Biochemist: The target is an HPr domain-containing protein: MKERKIRLQSVEDAKNFVKVTTECDFDVDLCDNSIIIDAKSIIGVLSMDLRHVLMVRYYGENEALEAFLDNHMNGIVKIA

The starting nanobody, numbered sequentially, is: QVQLVESGGGLVQPGGSLRLSCAASGFTGEDYAMYWVRQPPGKGLEWVSGINTITGTIIYADSVEGRFTIIRDNDKKMVYLQMTSLKTEDTAVYYCAKGVAGSDGRVNFYEGQGTQVTVSS

Structure prediction before any mutation:
């Protein structure tokens, strides 16, 4: 299982994230503290507090997902 | 057991107003989010507006911002969508939806059966 920190700084970031997660053949979870939502759900992702650093959890490999996560980690606040 | 019931839809002219209501009952988990989605004729679902019930944060789709207002009444277990300046492209079936966190922290989403809004001259 992989766990990656991410910050989605806008509604547009959230929309682009969901485009990427929906192309994965495996489940992707988005987590904040004790809350877990399906990262393939635009409604779920938008309902989270996007000011927080969020955790992405998944089993599998997808190049587009890894690239998205890398691009949204480069400006991260490591522990908000 | 769990139930979301929408009401208040109807036929209005462009520029008109409607207020949609959603009554929630039977839910036992902790409320996480309430929101409205819609399905225009021949299209998929599109997200309209939502409220995170923990933080109180409200978000609108760009296409409705400034015209629609989401309102929550927790005491009555109701959520409303006040719509003004309605346009023909707002024609859709509107669904109320709710995210509820279980004891494991996973949020499950539920939708009602919808209410029809038709904007036509």
């Amino acid at each position: 299982m992989k766990e990656r920190k991410i910050r989605l700084q806008s509604v547009e970031d959230a929309k682009n994230f969901v485009k990427v997660t929906t192309e994965c053949d495996f489940d992707v979870d988005l987590c904040d503290n004790s809350i877990i939502i399906d990262a393939k759900s635009i409604i779920g992702v938008l309902s989270m507090d996007l000011r927080h650093v969020l955790m992405v959890r998944y089993y599998g490999e997808n190049e587009a997902l890894e690239a998205f996560l890398d691009n949204h980690m480069n400006g991260i606040v490591k522990i908000a | 057991q769990v139930q979301l019931v929408e009401s208040g839809g109807g036929l209005v002219q462009p520029g008109g107003s409607l207020r949609l209501s959603c009554a929630a009952s039977g839910f036992t988990g902790e409320d996480y989010a309430m929101y409205w989605v819609r399905q225009p004729p021949g299209k998929g679902l599109e997200w309209v507006s939502g409220i995170n019930t923990i933080t109180g944060t409200i978000i609108y789709a760009d296409s409705v911002e400034g015209r629609f207002t989401i309102i929550r009444d927790n005491d009555k277990k109701m959520v409303y969508l006040q719509m003004t300046s309605l346009k023909t492209e707002d024609t859709a079936v509107y669904y109320c939806a709710k995210g509820v966190a279980g004891s494991d922290g996973r949020v499950n989403f539920y939708e009602g059966q919808g209410t029809q809004v038709t904007v036509s001259s």

Structural biologist: All structures and outcomes here are computed predictions, unconfirmed by experiment.

Biochemist: The first round puts Tyr32Leu and Ala101Arg into the binder. Tyr32 rests against target Ile35 and Ser47, while Ala101 only grazes that isoleucine. What happens?

Structural biologist: The calculation disfavors the pair and finds no reliable pose. Losing the aromatic ring or placing a charge beside the isoleucine could be responsible.

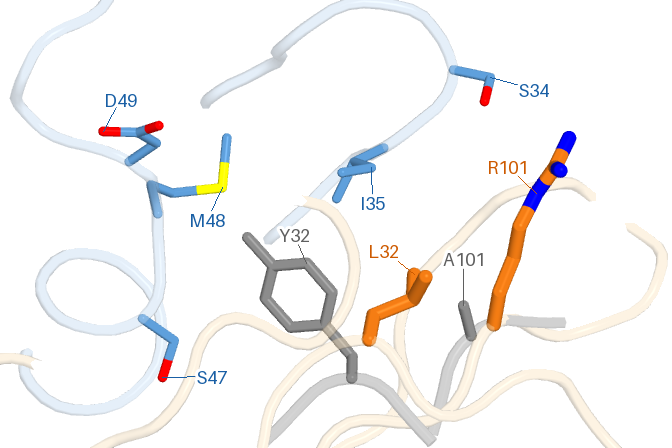
Tyr32Leu and Ala101Arg near target Ile35 and Ser47, with old side chains gray, new ones orange and target residues blue. In every panel, a dashed line is a polar contact in that particular model; the text follows the consensus of the predictions, so the two can differ.

Biochemist: What about Gly105Tyr with Arg106Lys? Gly105 shares a backbone hydrogen bond with target Ile36, and Arg106 forms a salt bridge with target Asp29.

Structural biologist: This is inferior by the score, and its placement is uncertain. Tyrosine may restrict the backbone, and lysine keeps the charge without arginine's hydrogen-bonding geometry.

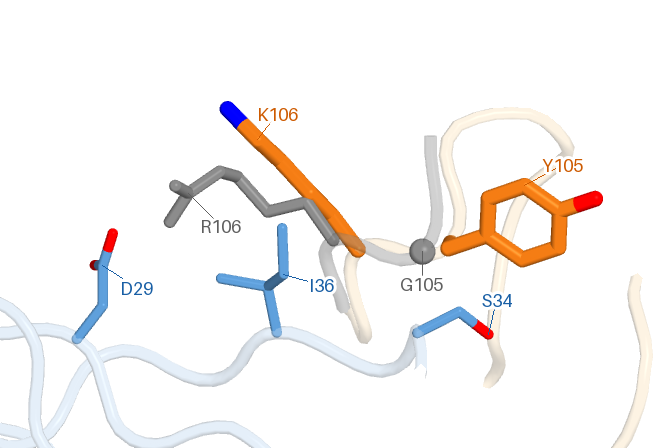
Gly105Tyr and Arg106Lys beside target Asp29, Ser34 and Ile36.

Biochemist: And Tyr32Val with Arg106Leu, changing the ring against target Ile35 and Ser47 and the partner of target Asp29?

Structural biologist: It is strongly disfavored relative to the start, with no dependable pose. Valine offers less packing surface and leucine cannot form a salt bridge, so both may contribute.

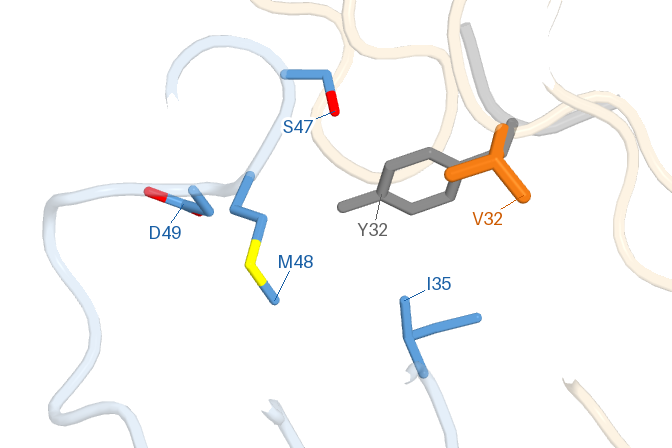
Tyr32Val, laid onto the earlier design's pose, near target Ile35 and Ser47.

Biochemist: Binder Thr57 has no consistent contact with the target. How does Thr57Ser fare?

Structural biologist: It is favored and becomes the current lead. Ser57 touches target Asp49, binder Thr55 packs against and hydrogen-bonds to that aspartate, and binder Ala33 meets target Ser47. Removing a methyl group may let the loop settle closer.

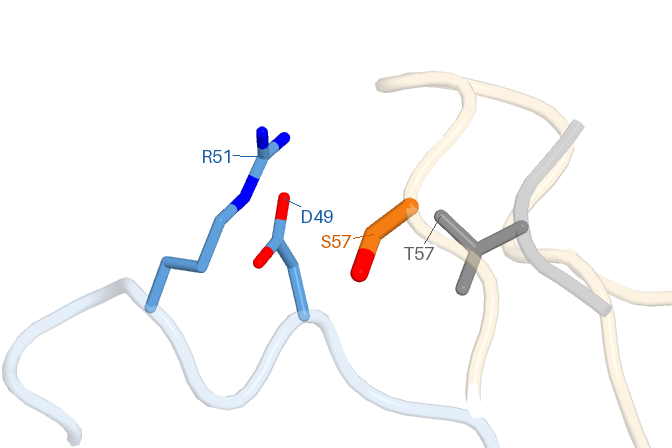
Thr57Ser beside target Asp49 and Arg51.

Biochemist: Next come Thr55Trp and Phe109Trp. Thr55 has that bond to target Asp49, and Phe109 lies against target Ile37, Ile43, Gly44 and Ser47.

Structural biologist: The pair is superior by the score and joins Ser57 in the current lead. Trp55 covers target Met48 and Asp49, while Trp109 covers target Ile43, Gly44 and Ser47. Target Ser47 gains hydrogen bonds from binder Tyr32 and packing from binder Tyr35, although binder Ala33 and Ser57 lose their contacts and Tyr32 leaves target Met48. Larger rings may fill the interface better, but this round cannot apportion the credit.

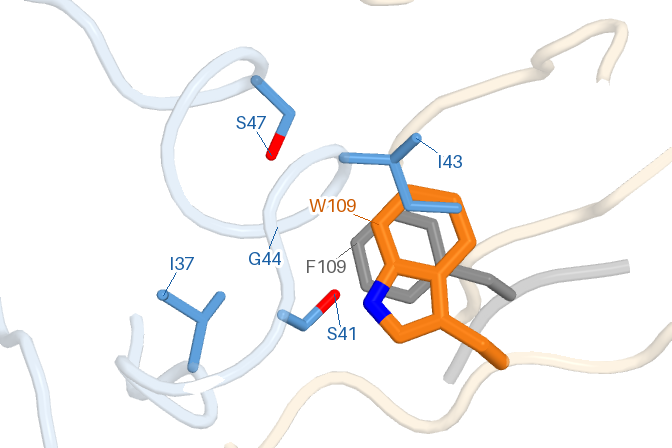
Phe109Trp among target Ile37, Ile43, Gly44 and Ser47.

Biochemist: What of Asn52Asp with Arg106Lys? Asn52 hydrogen-bonds to the backbone of target Ser47, and Arg106 pairs with target Asp29.

Structural biologist: The calculation heavily disfavors them and cannot place the binder convincingly. Aspartate lacks asparagine's hydrogen-bond donor, which may matter, as may lysine's shorter reach.

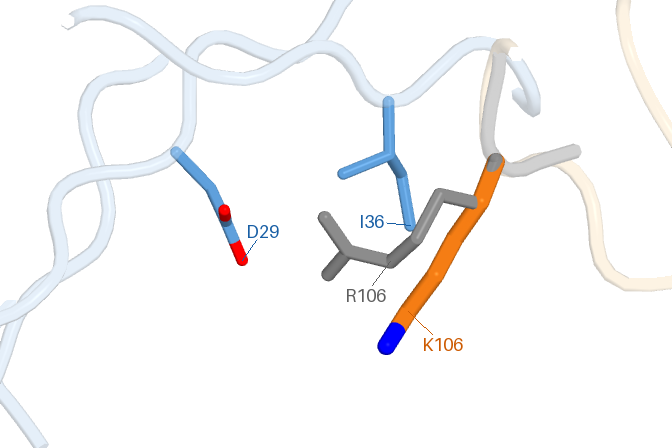
Arg106Lys near target Asp29 and Ile36.

Biochemist: Then Tyr32Leu with Tyr35Leu? Both tyrosines touch and hydrogen-bond to target Ser47; the first also meets target Ile35, the second target Ile43.

Structural biologist: That is far inferior to the current lead by the score. No trustworthy pose emerges, perhaps because leucines supply neither flat rings nor hydroxyls.

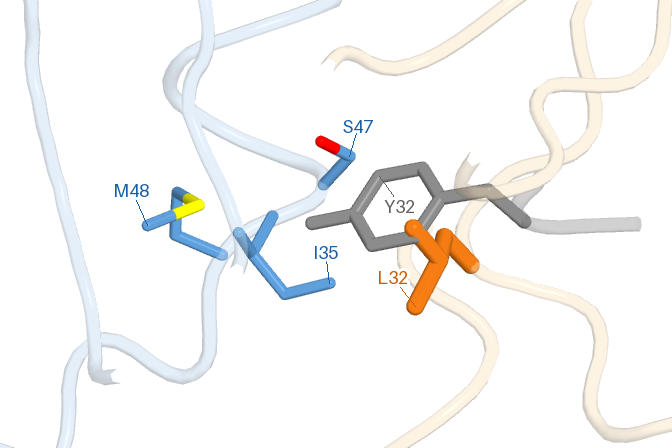
Tyr32Leu beside target Ile35, Ser47 and Met48.

Biochemist: How about Tyr32Arg with Trp55Thr? Tyr32 engages target Ile35 and Ser47, and Trp55 covers target Met48 and Asp49.

Structural biologist: They are strongly disfavored. Arg32 keeps only target Ile35, and Thr55 only target Asp49. Binder Tyr35 stops packing against target Ser47, and new contacts from binder Ala33, Trp47 and Asn52 apparently cannot compensate. Disruption around that serine is a plausible cause.

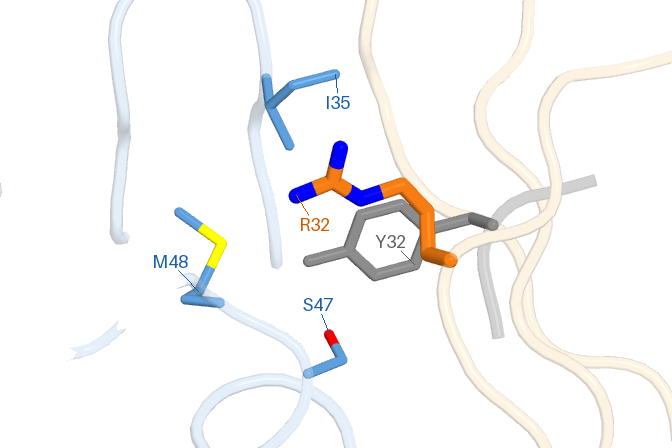
Tyr32Arg near target Ile35, Ser47 and Met48.

Biochemist: Take Trp55Tyr with Trp109Arg. Trp55 lies on target Met48 and Asp49, and Trp109 on target Ile43, Gly44 and Ser47.

Structural biologist: By the score this is much inferior, and the pose is unresolved. Burying a charge against that uncharged helix may be costly, though the substitutions are not separated.

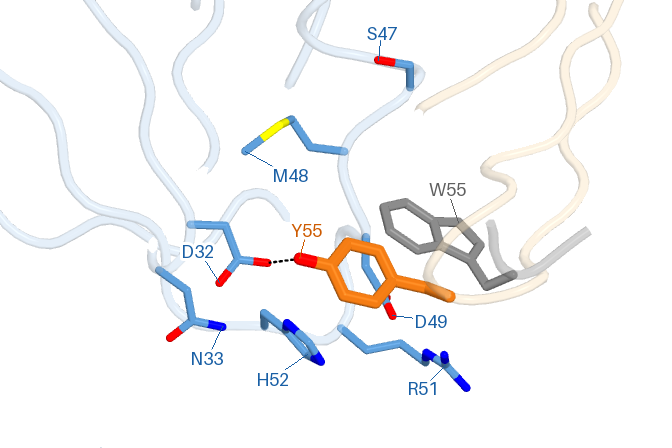
Trp55Tyr near target Asp32, Met48 and Asp49.

Biochemist: And Trp109Leu alone, at that same patch of target Ile43, Gly44 and Ser47?

Structural biologist: The calculation disfavors it sharply. Leucine still touches target Ile43 and Gly44 but misses Ser47, which also loses its hydrogen bonds with binder Tyr32. Binder Val37 picks up target Ile43. A broad ring probably covers the flat spot at the glycine better than a branched chain does.

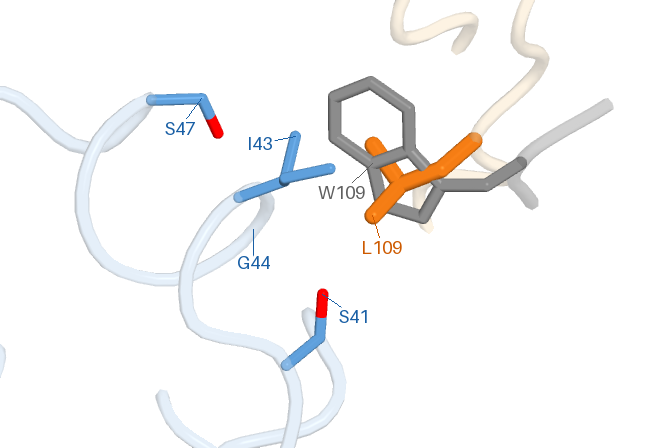
Trp109Leu against target Ile43, Gly44 and Ser47.

Biochemist: What about Trp55Tyr with Asp104Glu? Trp55 contacts target Met48 and Asp49, while Asp104 just brushes target Ser34 and Ile36.

Structural biologist: The variant is inferior by the score. Tyr55 retains the packing and adds a hydrogen bond to target Asp32, and Glu104 stays peripheral. The contacts do not explain this result.

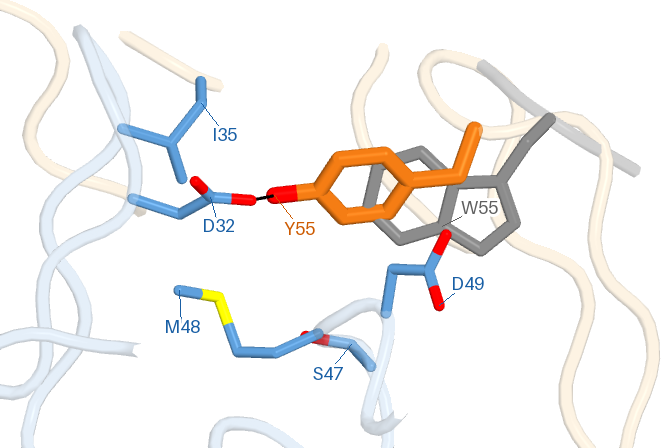
Trp55Tyr beside target Asp32, Met48 and Asp49.

Biochemist: Now Trp55Lys with Arg106Lys, at the contacts with target Met48 and Asp49 and with target Asp29, respectively?

Structural biologist: It is disfavored by a wide margin, without a credible pose. Every variant with Lys106 so far has fallen behind, hinting that charge alone is insufficient there, though each carries another substitution.

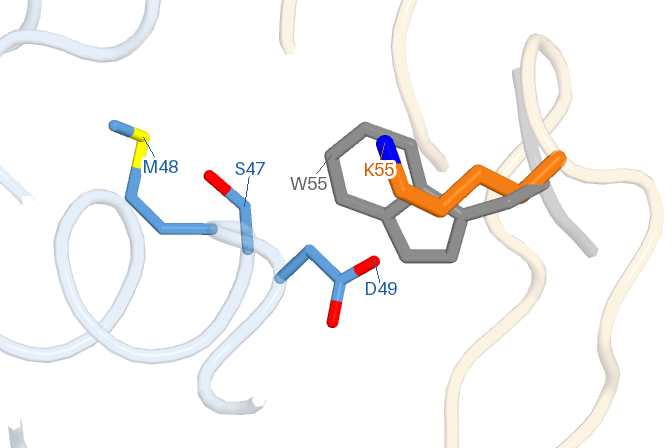
Trp55Lys near target Ser47, Met48 and Asp49.

Biochemist: Trp55Leu, again over target Met48 and Asp49, comes with Val107Tyr. Val107 bonds backbone to backbone with target Ile36 and leans on target Ile37.

Structural biologist: This proves far inferior by the score, leaving the binder's position unclear. Tyrosine might be too bulky to preserve the strand pairing.

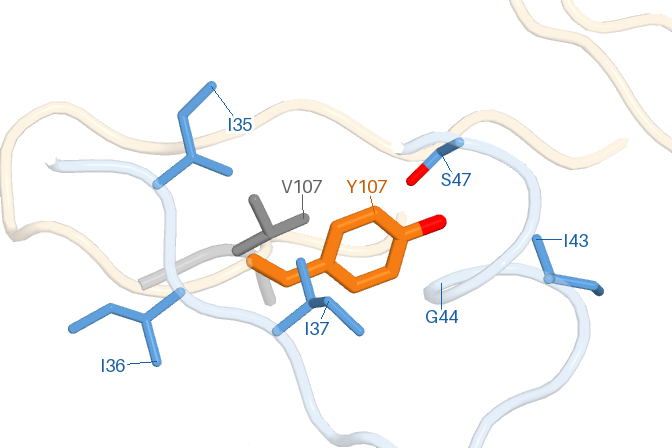
Val107Tyr beside target Ile36, Ile37 and Ile43.

Biochemist: And Trp55Asn with Ile59Leu? Trp55 meets target Met48 and Asp49, and Ile59 touches target Leu46.

Structural biologist: The calculation strongly disfavors the pair. Leucine's different branching could matter, but without a reliable pose the cause stays open.

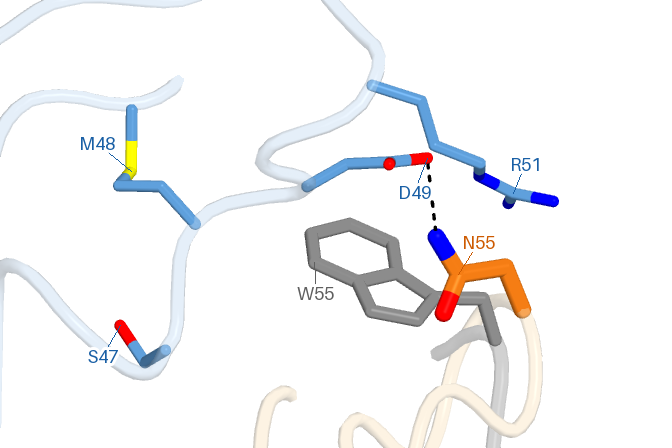
Trp55Asn near target Met48, Asp49 and Arg51.

Biochemist: What do Gly105Ala and Arg106Tyr do, where glycine bonds to the backbone of target Ile36 and arginine pairs with target Asp29?

Structural biologist: They are greatly inferior by the score, and no settled arrangement appears. Tyrosine cannot replace the salt bridge, and even alanine might hinder a conformation that glycine allows.

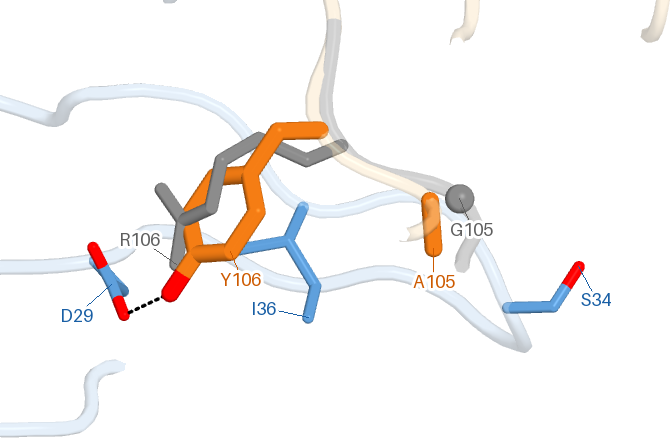
Gly105Ala and Arg106Tyr near target Asp29, Ser34 and Ile36.

Biochemist: How does Trp55Thr fare alone, replacing the ring over target Met48 and Asp49?

Structural biologist: The score is essentially unchanged, and the current lead keeps Trp55. Thr55 makes no persistent contact, and target Ser47 loses a hydrogen bond from binder Tyr32 and packing from binder Trp109. Trp55 thus seems dispensable, which points to Phe109Trp for the gain in round five and Tyr32Arg for the loss in round eight.

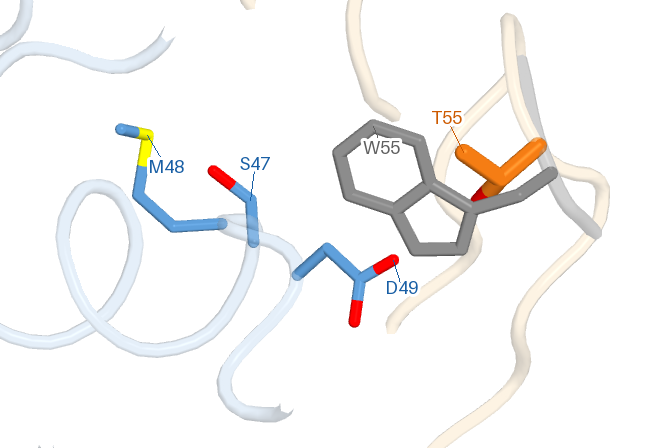
Trp55Thr beside target Ser47, Met48 and Asp49.

Biochemist: Next are Tyr35Phe and Ala101Val. Tyr35 touches target Ile43 and Ser47 and hydrogen-bonds to that serine's backbone, while Ala101 skims target Ile35.

Structural biologist: The calculation favors them, and both enter the current lead. Phe35 gives up the hydrogen bond but contacts target Ile43, Leu46 and Ser47, and Val101 now sits against target Ile35. Better hydrophobic packing is the likely reason, from either substitution or both.

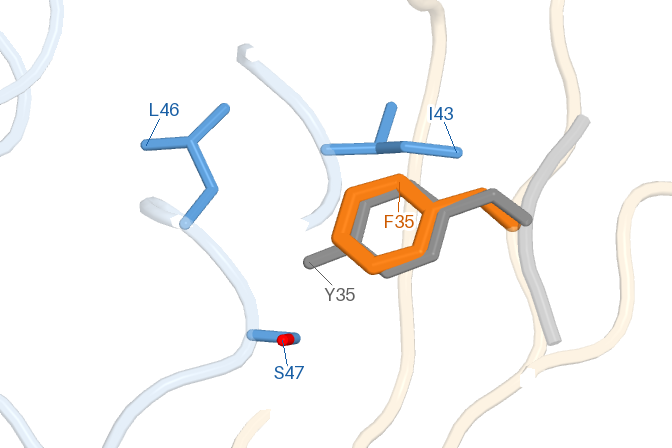
Tyr35Phe against target Ile43, Leu46 and Ser47.

Biochemist: What about Asn52Glu with Trp109Met? Asn52 bonds to the backbone of target Ser47, and Trp109 covers target Ile43, Gly44 and Ser47.

Structural biologist: They are heavily disfavored, with no convincing pose. Glutamate's side chain lacks a donor and methionine lacks a ring, and either could explain it.

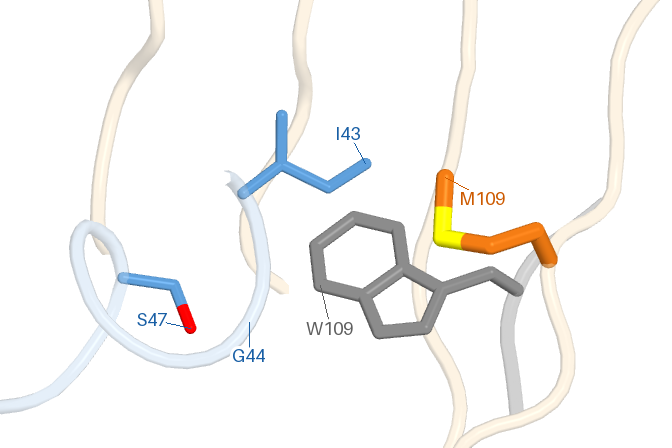
Trp109Met, laid onto the earlier design's pose, near target Ile43, Gly44 and Ser47.

Biochemist: Which design comes out best overall?

Structural biologist: The one carrying Tyr35Phe, Thr55Trp, Thr57Ser, Ala101Val and Phe109Trp. It is far superior to the start by the score, with a confidently predicted interface: QVQLVESGGGLVQPGGSLRLSCAASGFTGEDYAMFWVRQPPGKGLEWVSGINTIWGSIIYADSVEGRFTIIRDNDKKMVYLQMTSLKTEDTAVYYCAKGVVGSDGRVNWYEGQGTQVTVSS

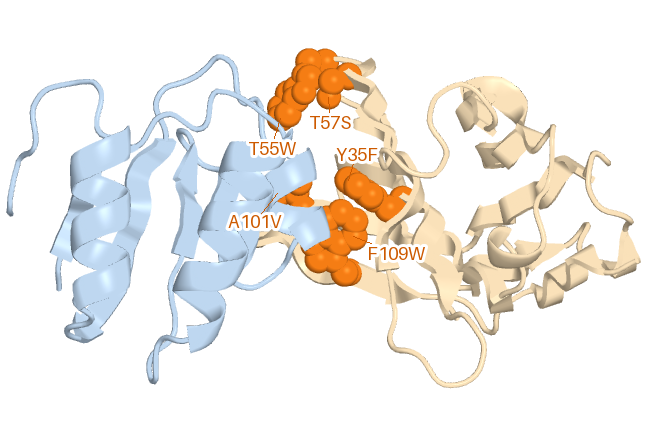
The final complex, with the target pale blue, the binder pale orange and side chains that differ from the start as orange spheres.

Biochemist: So what does this target want from a binder?

Structural biologist: The predictions favor aromatic and hydrophobic cover over the target helix from Ile42 to Ser47, supplied by binder Phe35, Trp47, Ile59 and Trp109. The evidence is clearest for a broad ring at 109. Binder Tyr32 and Asn52 add hydrogen bonds to target Ser47.

Along the target strand, the favored designs keep binder Gly105 and Val107 paired with the backbone of target Ile36, and binder Arg106 reaching target Asp29. On the binder, a small serine is favored at 57, valine fits at 101, and 55 accepts tryptophan or threonine.

The predictions argue against leucine at binder position 109 and arginine at 32. Other replacements of binder Tyr32, acidic residues at 52 and changes at 105 through 107 also look unfavorable, though that evidence comes only from paired substitutions.